# Reading a nanobody's interface with an RNA methyltransferase

The starting design is a 112-residue nanobody modelled against ribosomal RNA large subunit methyltransferase H from unclassified Euryarchaeota. Nothing here is measured: all structures and binding effects are computational predictions.

Target sequence: MGRVVVHIDSKPKNRSISSIIDDYRERLLPRGITLNVHGSSSGIEGYESEISGLSGNLVILDQRGTSMSSREMAAWMDSIQLSSETTHLAVGPHQGFSENVKQNADKTISLSRLTLTHEMSAALLMEQLYRATEINRGTAYHKD

Starting nanobody: EVQLVESGGGLVQAGGSLRLSCVASGIDVGTSFLAWYRQPPGNERDWVATILAKYTVYADSVKGRFTVSRDNAKNTLYLQMNSLEPEDTATYYCWDFYNRIWGQGTLVTVSS

Co-folded model of the target and the binder:
């Protein structure tokens, strides 16, 4: 079963956002989805270097990426977890990913076409992944 | 179908207060991922505040002045706006992240 690893460039500064991320991080761990919080000491270039060096599939979040409904995301999540490779989902730094990262990513997805802080985008991603796993498990967490 | 209907906007003097309502149908406000955005005249929509589960998060520009809450019995999201300033003038929108649905918006005008 393919592992899914979410990446964010640093620990969120907003305590409420950090709490949201930690809550869903705990819920997602038994679902085969983990979170890697990178260090801010290397800055944006350090983060992008680490992301570019990952083995497996690289999926990035960008406002211009492919948009998915919750059910489409659930189907996609089921598909990538059945694969043999690790899939990395990377949230962009404050200023977004460089063109080099965008051009080399295997897939680009969008959670919202609206302006969000990168910290709020991270929280949204974690919740959306949890929602996707709940849809795939047939629970009542998601209502159409 | 999912619908969001904002109300409570109007003309208010600087320093005043307003409470906006977003009445939802087709979703359960208590379990939804909802936000307030605003669009100042001639500008893009800006994020104001978000409610997700028990958590609320605010844009820096409104912290301490605005409060998001909800009433699950009325299936309504609220935005309490205090100490209003002319730069708060905007059309305010309720947004559902899950269904990607906007309300129609409600205009807030803050006069100096």
């Amino acid at each position: 079963m393919g592992r899914v690893v979410v990446h964010i460039d640093s620990k969120p500064k907003n305590r409420s956002i950090s709490s949201i991320i930690d809550d869903y991080r705990e819920r997602l761990l038994p679902r085969g989805i983990t979170l890697n919080v990178h260090g801010s000491s290397s800055g944006i270039e350090g983060y992008e270097s680490e992301i570019s060096g990952l083995s497996g599939n690289l999926v990035i979040l960008d406002q211009r990426g492919t948009s998915m409904s919750s059910r489409e995301m659930a189907a996609w999540m089921d598909s990538i977890q059945l694969s043999s490779e690790t899939t990395h989902l990377a949230v962009g730094p404050h200023q977004g990913f460089s063109e080099n990262v965008k051009q080399n990513a295997d897939k680009t997805i969008s959670l919202s076409r609206l302006t969000l802080t990168h910290e709020m985008s991270a929280a949204l991603l974690m919740e959306q992944l949890y929602r996707a796993t709940e849809i795939n498990r047939g629970t009542a967490y998601h209502k159409d | 179908e999912v619908q969001l209907v904002e109300s409570g906007g109007g003309l208010v003097q600087a320093g005043g207060s307003l409470r906006l309502s977003c009445v939802a149908s087709g979703i359960d406000v208590g379990t939804s991922f909802l936000a307030w955005y605003r669009q100042p005249p001639g500008n893009e929509r800006d994020w104001v505040a978000t409610i997700l589960a028990k958590y609320t998060v605010y844009a820096d520009s409104v912290k301490g002045r605005f409060t998001v809450s909800r009433d699950n019995a009325k299936n309504t999201l609220y935005l309490q706006m205090n100490s209003l300033e002319p730069e708060d003038t905007a059309t305010y929108y309720c947004w559902d992240f899950y269904n990607r649905i906007w309300g129609q918006g409600t205009l807030v005008t803050v006069s100096s």

Numbering is sequential, not by an antibody scheme. The binder's F33, W47, V57 and F97 cover a hydrophobic patch formed by target I17, L116, M120 and L124, while its Y37, W95 and W102 gather around target L114. Each round edits the parent sequence, the best design so far.

## CDR1 and CDR2 along the helices

Do T31->W in CDR1, with L52->K and Y55->N in CDR2, leave predicted binding intact? No, they impair it. In the parent, T31 grazes target R131, L52 rests on E127, and Y55 lies against S19 and I20. The variant has no reliable pose, so the contacts cannot single out a cause.

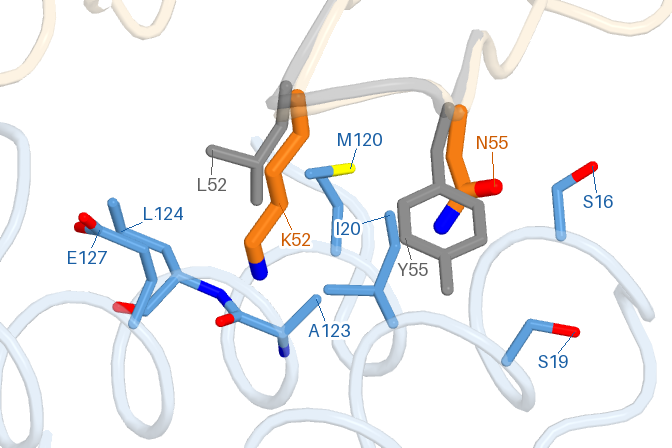
L52->K and Y55->N overlaid on the parent's pose near target S19, I20 and E127, with old side chains gray, new ones orange and target residues blue. The close-ups each come from a single predicted structure, whose polar contacts are dashed; the discussion ignores those that don't recur across predictions.

Does L52->V raise, lower or preserve predicted binding? It raises it. Valine keeps the contact with target E127, and the binder's T31 backbone gains a hydrogen bond to R131. The smaller side chain may let the loops settle differently. V52 is carried forward.

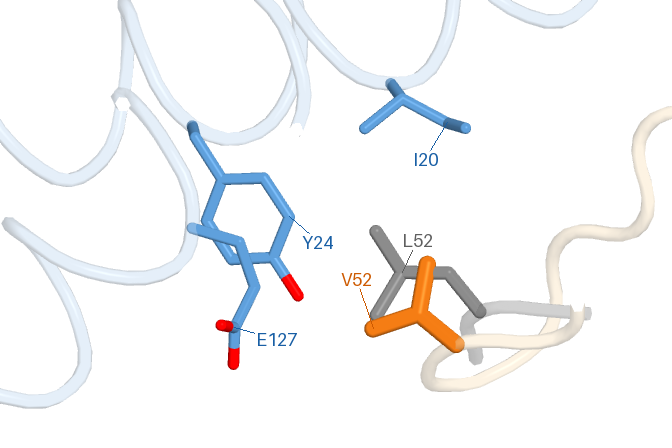
L52->V beside target I20, Y24 and E127.

## The edges of the interface

Is D28->T in CDR1 enhancing, neutral or detrimental for modelled affinity? Neutral. Threonine gives up a salt bridge to target K143, while binder V52 gains contact with I20 and the T56 backbone bonds to S16. The parent stays.

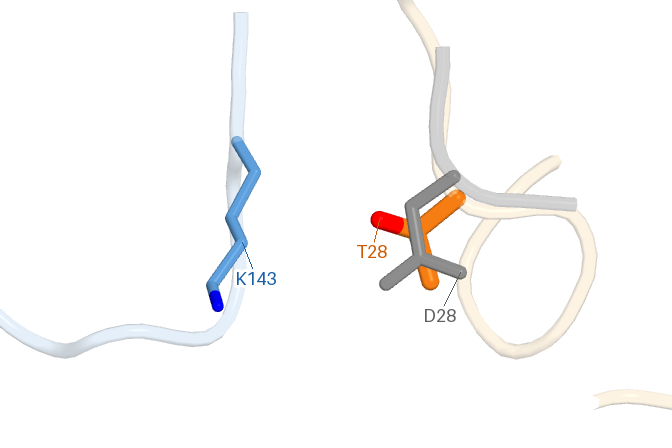
D28->T beside target K143.

Is R100->K in CDR3 favourable or unfavourable for predicted binding? Neither, so the parent stands. Arginine hydrogen-bonds to the backbone of target S110 and L111, and lysine reaches the backbone of M68 instead, apparently an even trade.

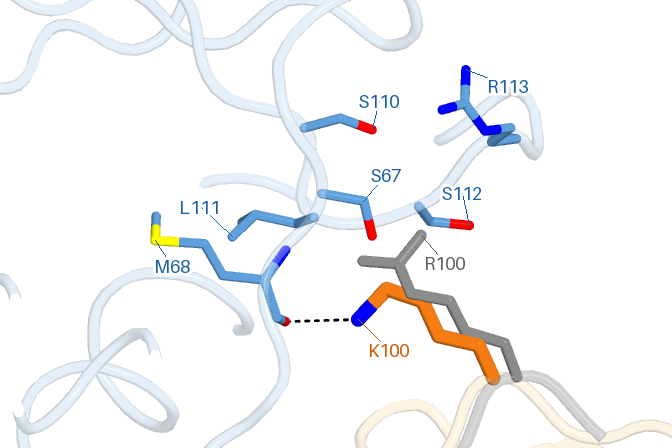
R100->K among target M68, S110 and L111.

Does T56->Q in CDR2 leave computed binding intact? Yes, essentially untouched. Both side chains only brush target S16, so the longer amide finds no new partner and is not kept.

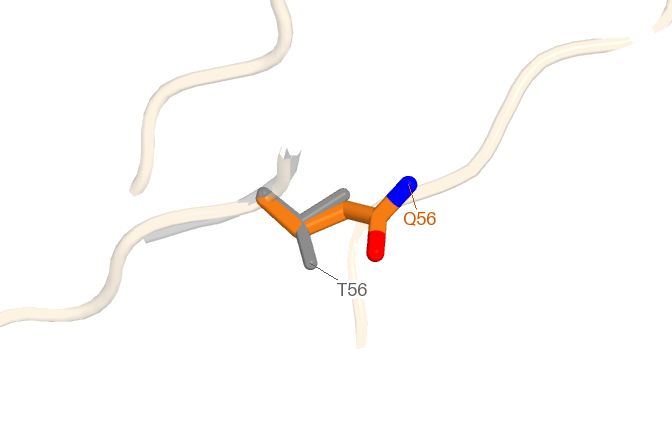
T56->Q, with no target residue close enough to draw.

Is D28->N expected to raise, lower or preserve binding? To preserve it, and the parent is retained. Asparagine has aspartate's shape without its charge and loses the salt bridge to target K143. As with threonine, the loss goes unpunished, suggesting this pairing contributes little.

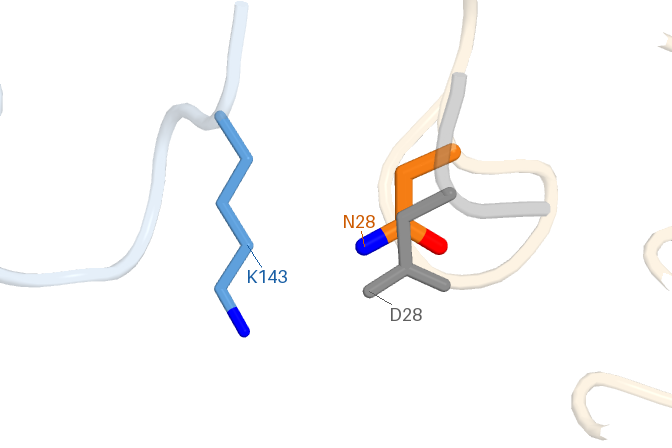
D28->N beside target K143.

How does T56->S affect predicted affinity? It is neutral. Serine's backbone hydrogen-bonds to target S16, and binder V52 picks up I20. Both contacts also appear with D28->T, so they probably reflect small shifts in pose. T56 stays.

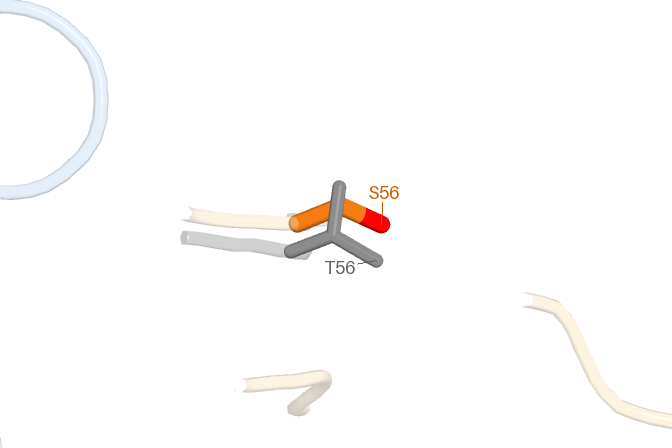
T56->S, with no target residue near enough to show.

Is R100->D favourable or unfavourable in the model? Neither; predicted binding is about the same. Aspartate exchanges the backbone bonds to target S110 and L111 for a salt bridge with R113, and binder F97 adds contacts with L111 and Q128. These gains do not displace the parent.

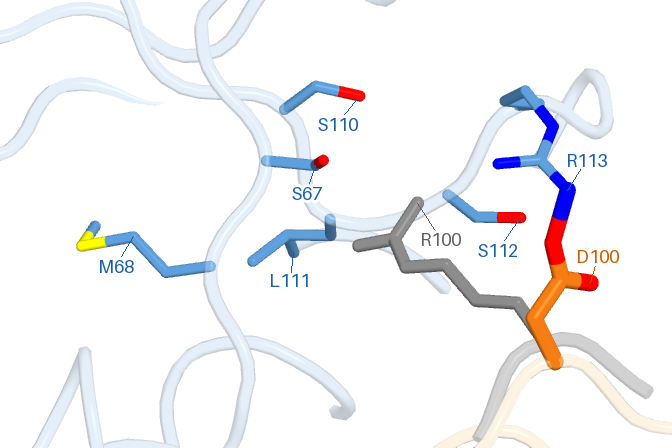
R100->D near target S110, L111 and R113.

## CDR2 and CDR3 across the site

Do T56->I, Y98->F and R100->L together leave predicted binding intact? No, they weaken it. Phenylalanine lacks the hydroxyl with which CDR3's Y98 can bond to target E127 and R131, and leucine cannot replace R100's side-chain hydrogen bonds. With three edits and no trustworthy pose, the cause remains open.

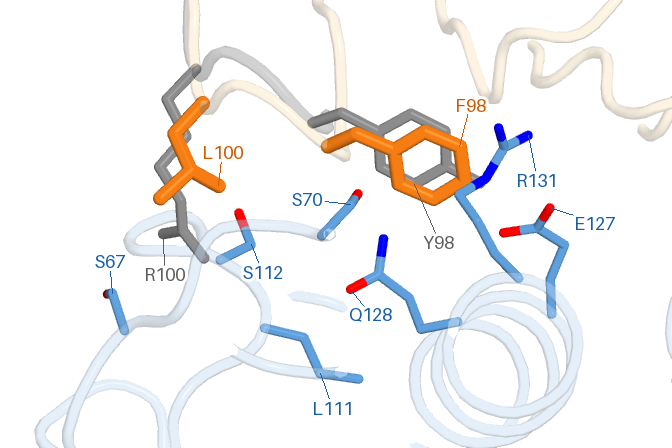
Y98->F and R100->L near target L111, E127 and R131.

Does V52->N raise, lower or preserve computed binding? It lowers it sharply, and the model finds no convincing pose. Valine rests against target E127, with I20 and Y24 nearby. A polar amide may shed water there without gaining good hydrogen bonds in return.

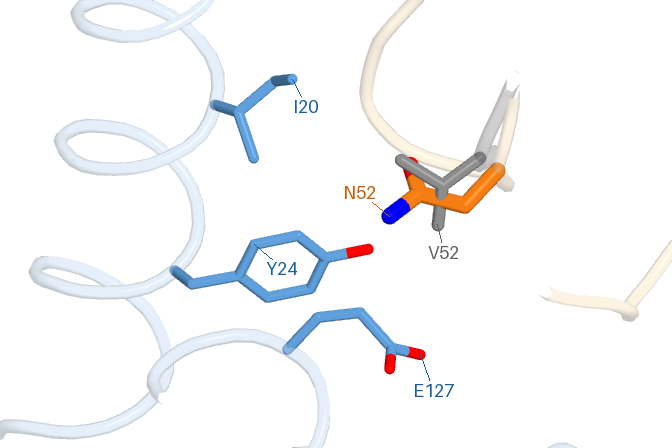
V52->N overlaid on the parent's pose beside target I20, Y24 and E127.

Is R100->E enhancing, neutral or detrimental for predicted affinity? Strongly enhancing. In place of arginine's bonds to target S110 and L111, glutamate lies against R113, forms a salt bridge with it and adds hydrogen bonds involving both backbones. Elsewhere, binder T31 engages Y141 and F33 reaches A123.

Aspartate also forms the salt bridge without benefit, so glutamate's extra carbon probably supplies the reach for this closer fit. E100 joins the parent sequence.

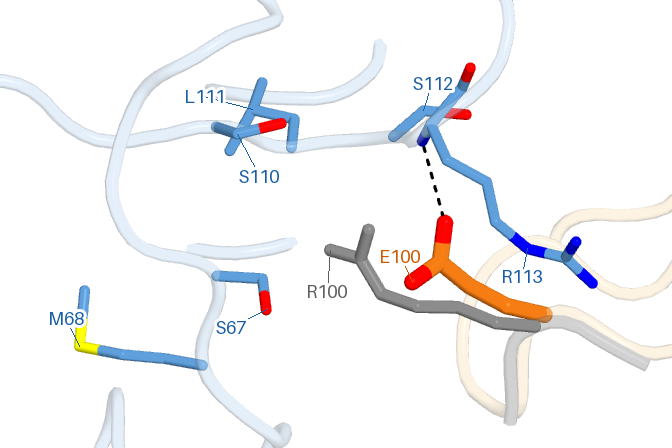
R100->E near target S110, L111 and R113.

## The aromatic core and surrounding loops

Are G26->K and T31->P in CDR1, combined with Y55->R, favourable for predicted binding? They are very unfavourable. Lysine finds no lasting partner where glycine skims target K143. Proline still contacts R131 and Y141. Arginine keeps tyrosine's contacts with S19 and I20, and turns its hydrogen bond to D23 into a salt bridge. These contacts do not explain the drop, though strain in CDR1 or loss of the aromatic ring might.

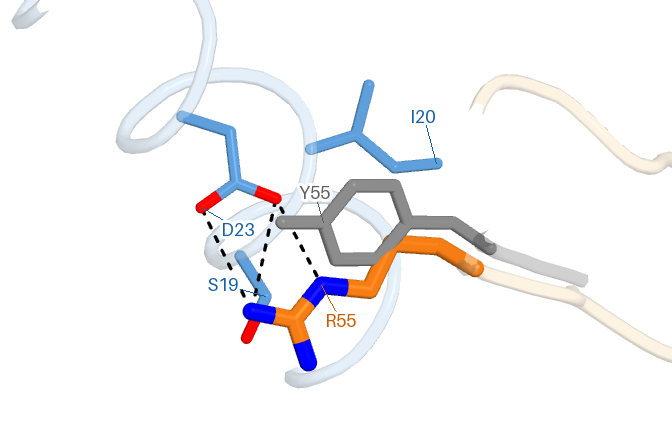
Y55->R beside target S19, I20 and D23.

Do F33->Y, Y55->W and Y98->R leave modelled binding intact? No, they impair it severely, leaving no dependable pose. The edits add a hydroxyl where CDR1's F33 covers target M120, A123 and L124, enlarge the ring on I20, and put a positive charge near R131. Any of these could be responsible.

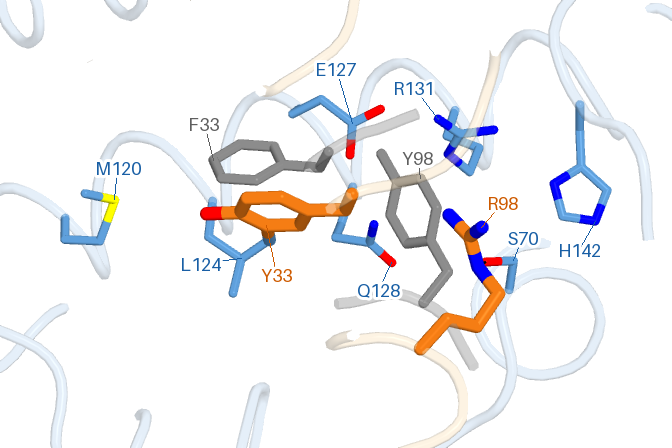
Y98->R and F33->Y near target M120, L124, E127 and R131.

Does E100->I raise, lower or preserve predicted binding? It lowers it greatly. Isoleucine loses the hold on target R113 and merely grazes S67. The T31 contacts with Y141 and the F33 contact with A123 also vanish, suggesting that glutamate helps seat the whole binder.

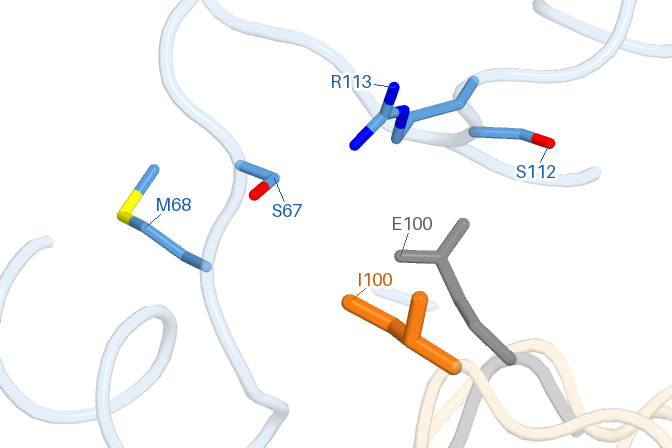
E100->I near target S67 and R113.

What is the computed effect on affinity of S32->T and F33->H in CDR1 with F97->Y in CDR3? Strongly detrimental. Position 32 still barely reaches target R131, and position 97 still covers L116 and L124. Histidine gains a hydrogen bond to E127 but leaves M120 and A123, and binder T31 loses Y141. Added polarity over the hydrophobic patch is a plausible cause, though no edit is tested alone.

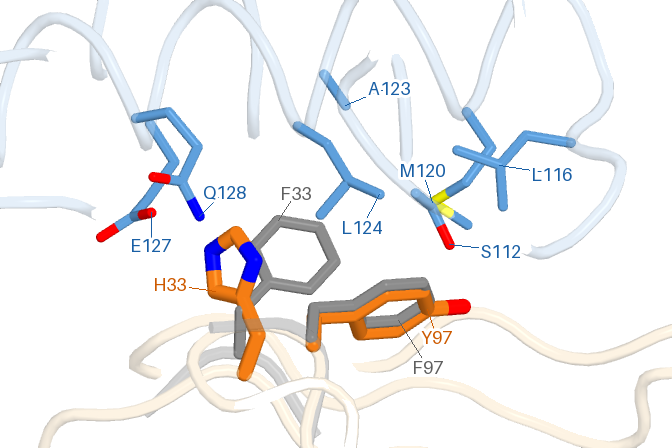
F33->H and F97->Y near target L116, M120, L124 and E127.

Are V52->L, A53->R and Y98->I favourable or unfavourable for predicted binding? Favourable. Valine, which in this parent touches target I20, gives way to leucine against Y24 and E127. Where CDR2's A53 hardly reaches Y24, arginine hydrogen-bonds to it and forms a salt bridge with D23, despite the like charge of nearby R27. Isoleucine stays against Q128 and R131 without tyrosine's hydrogen bonds. All three edits are carried forward, and their contributions cannot be separated.

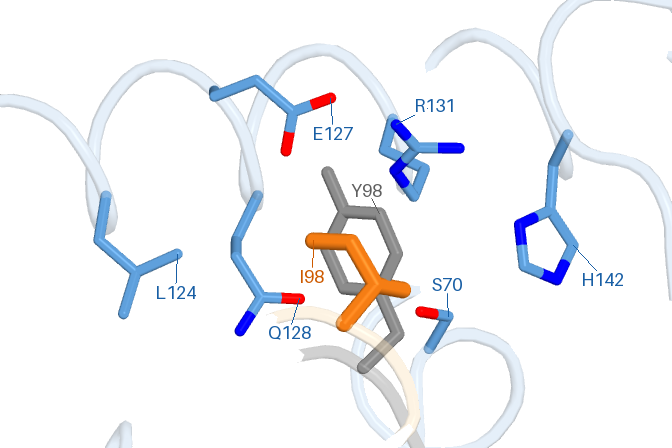
Y98->I near target E127, Q128 and R131.

Does E100->K leave predicted binding intact? No, it impairs it badly, and no reliable pose emerges. Glutamate lies against target S112 and R113 and hydrogen-bonds to the latter, whereas lysine would probably be repelled by that arginine. Its earlier neutral showing is relative to R100, which also lacks this hold. E100 stays.

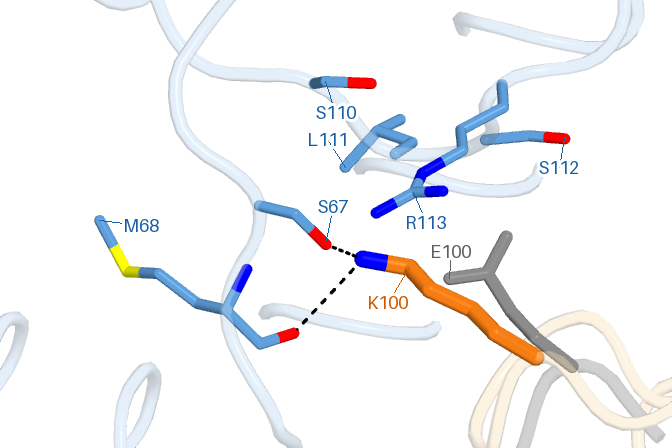
E100->K near target S112 and R113.

The best design overall comes from round 16 and is predicted to bind far better than the start, with a confidently modelled interface. It carries A53->R, Y98->I and R100->E, with position 52 back at leucine.

Final nanobody: EVQLVESGGGLVQAGGSLRLSCVASGIDVGTSFLAWYRQPPGNERDWVATILRKYTVYADSVKGRFTVSRDNAKNTLYLQMNSLEPEDTATYYCWDFINEIWGQGTLVTVSS

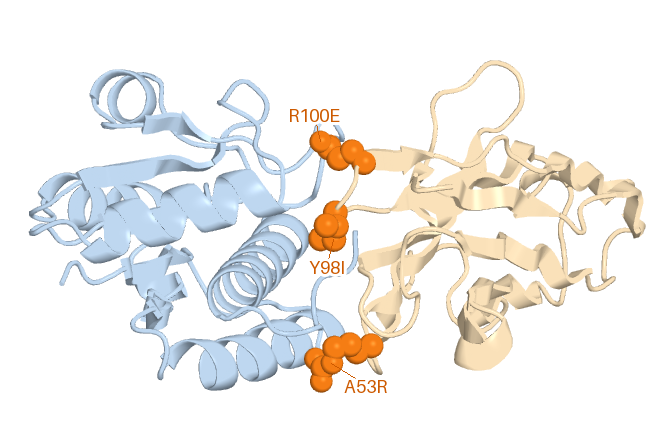
The final complex, with the target pale blue, the binder pale orange and side chains that differ from the start as orange spheres.

## What this target wants

The predictions most clearly favour glutamate at binder position 100, against target R113. Aspartate seems too short, and positive or hydrophobic side chains fare much worse than glutamate.

They also favour keeping the hydrophobic core: binder F33, W47, V57 and F97 over the patch around target M120 and L124, and Y37, W95 and W102 around L114. Of these, only F33 and F97 are varied, and only in combinations. Position 52 suits valine or leucine, and asparagine there is best avoided.

R53 facing target D23 and I98 against Q128 and R131 are favoured as a set with L52. Binder T31 and Y55 are worth retaining, since every combination replacing them scores as a predicted loss, while positions 28 and 56 tolerate the polar swaps tried. A new salt bridge or hydrogen bond alone does not ensure better predicted binding, and the models favour side chains that also preserve the surrounding packing.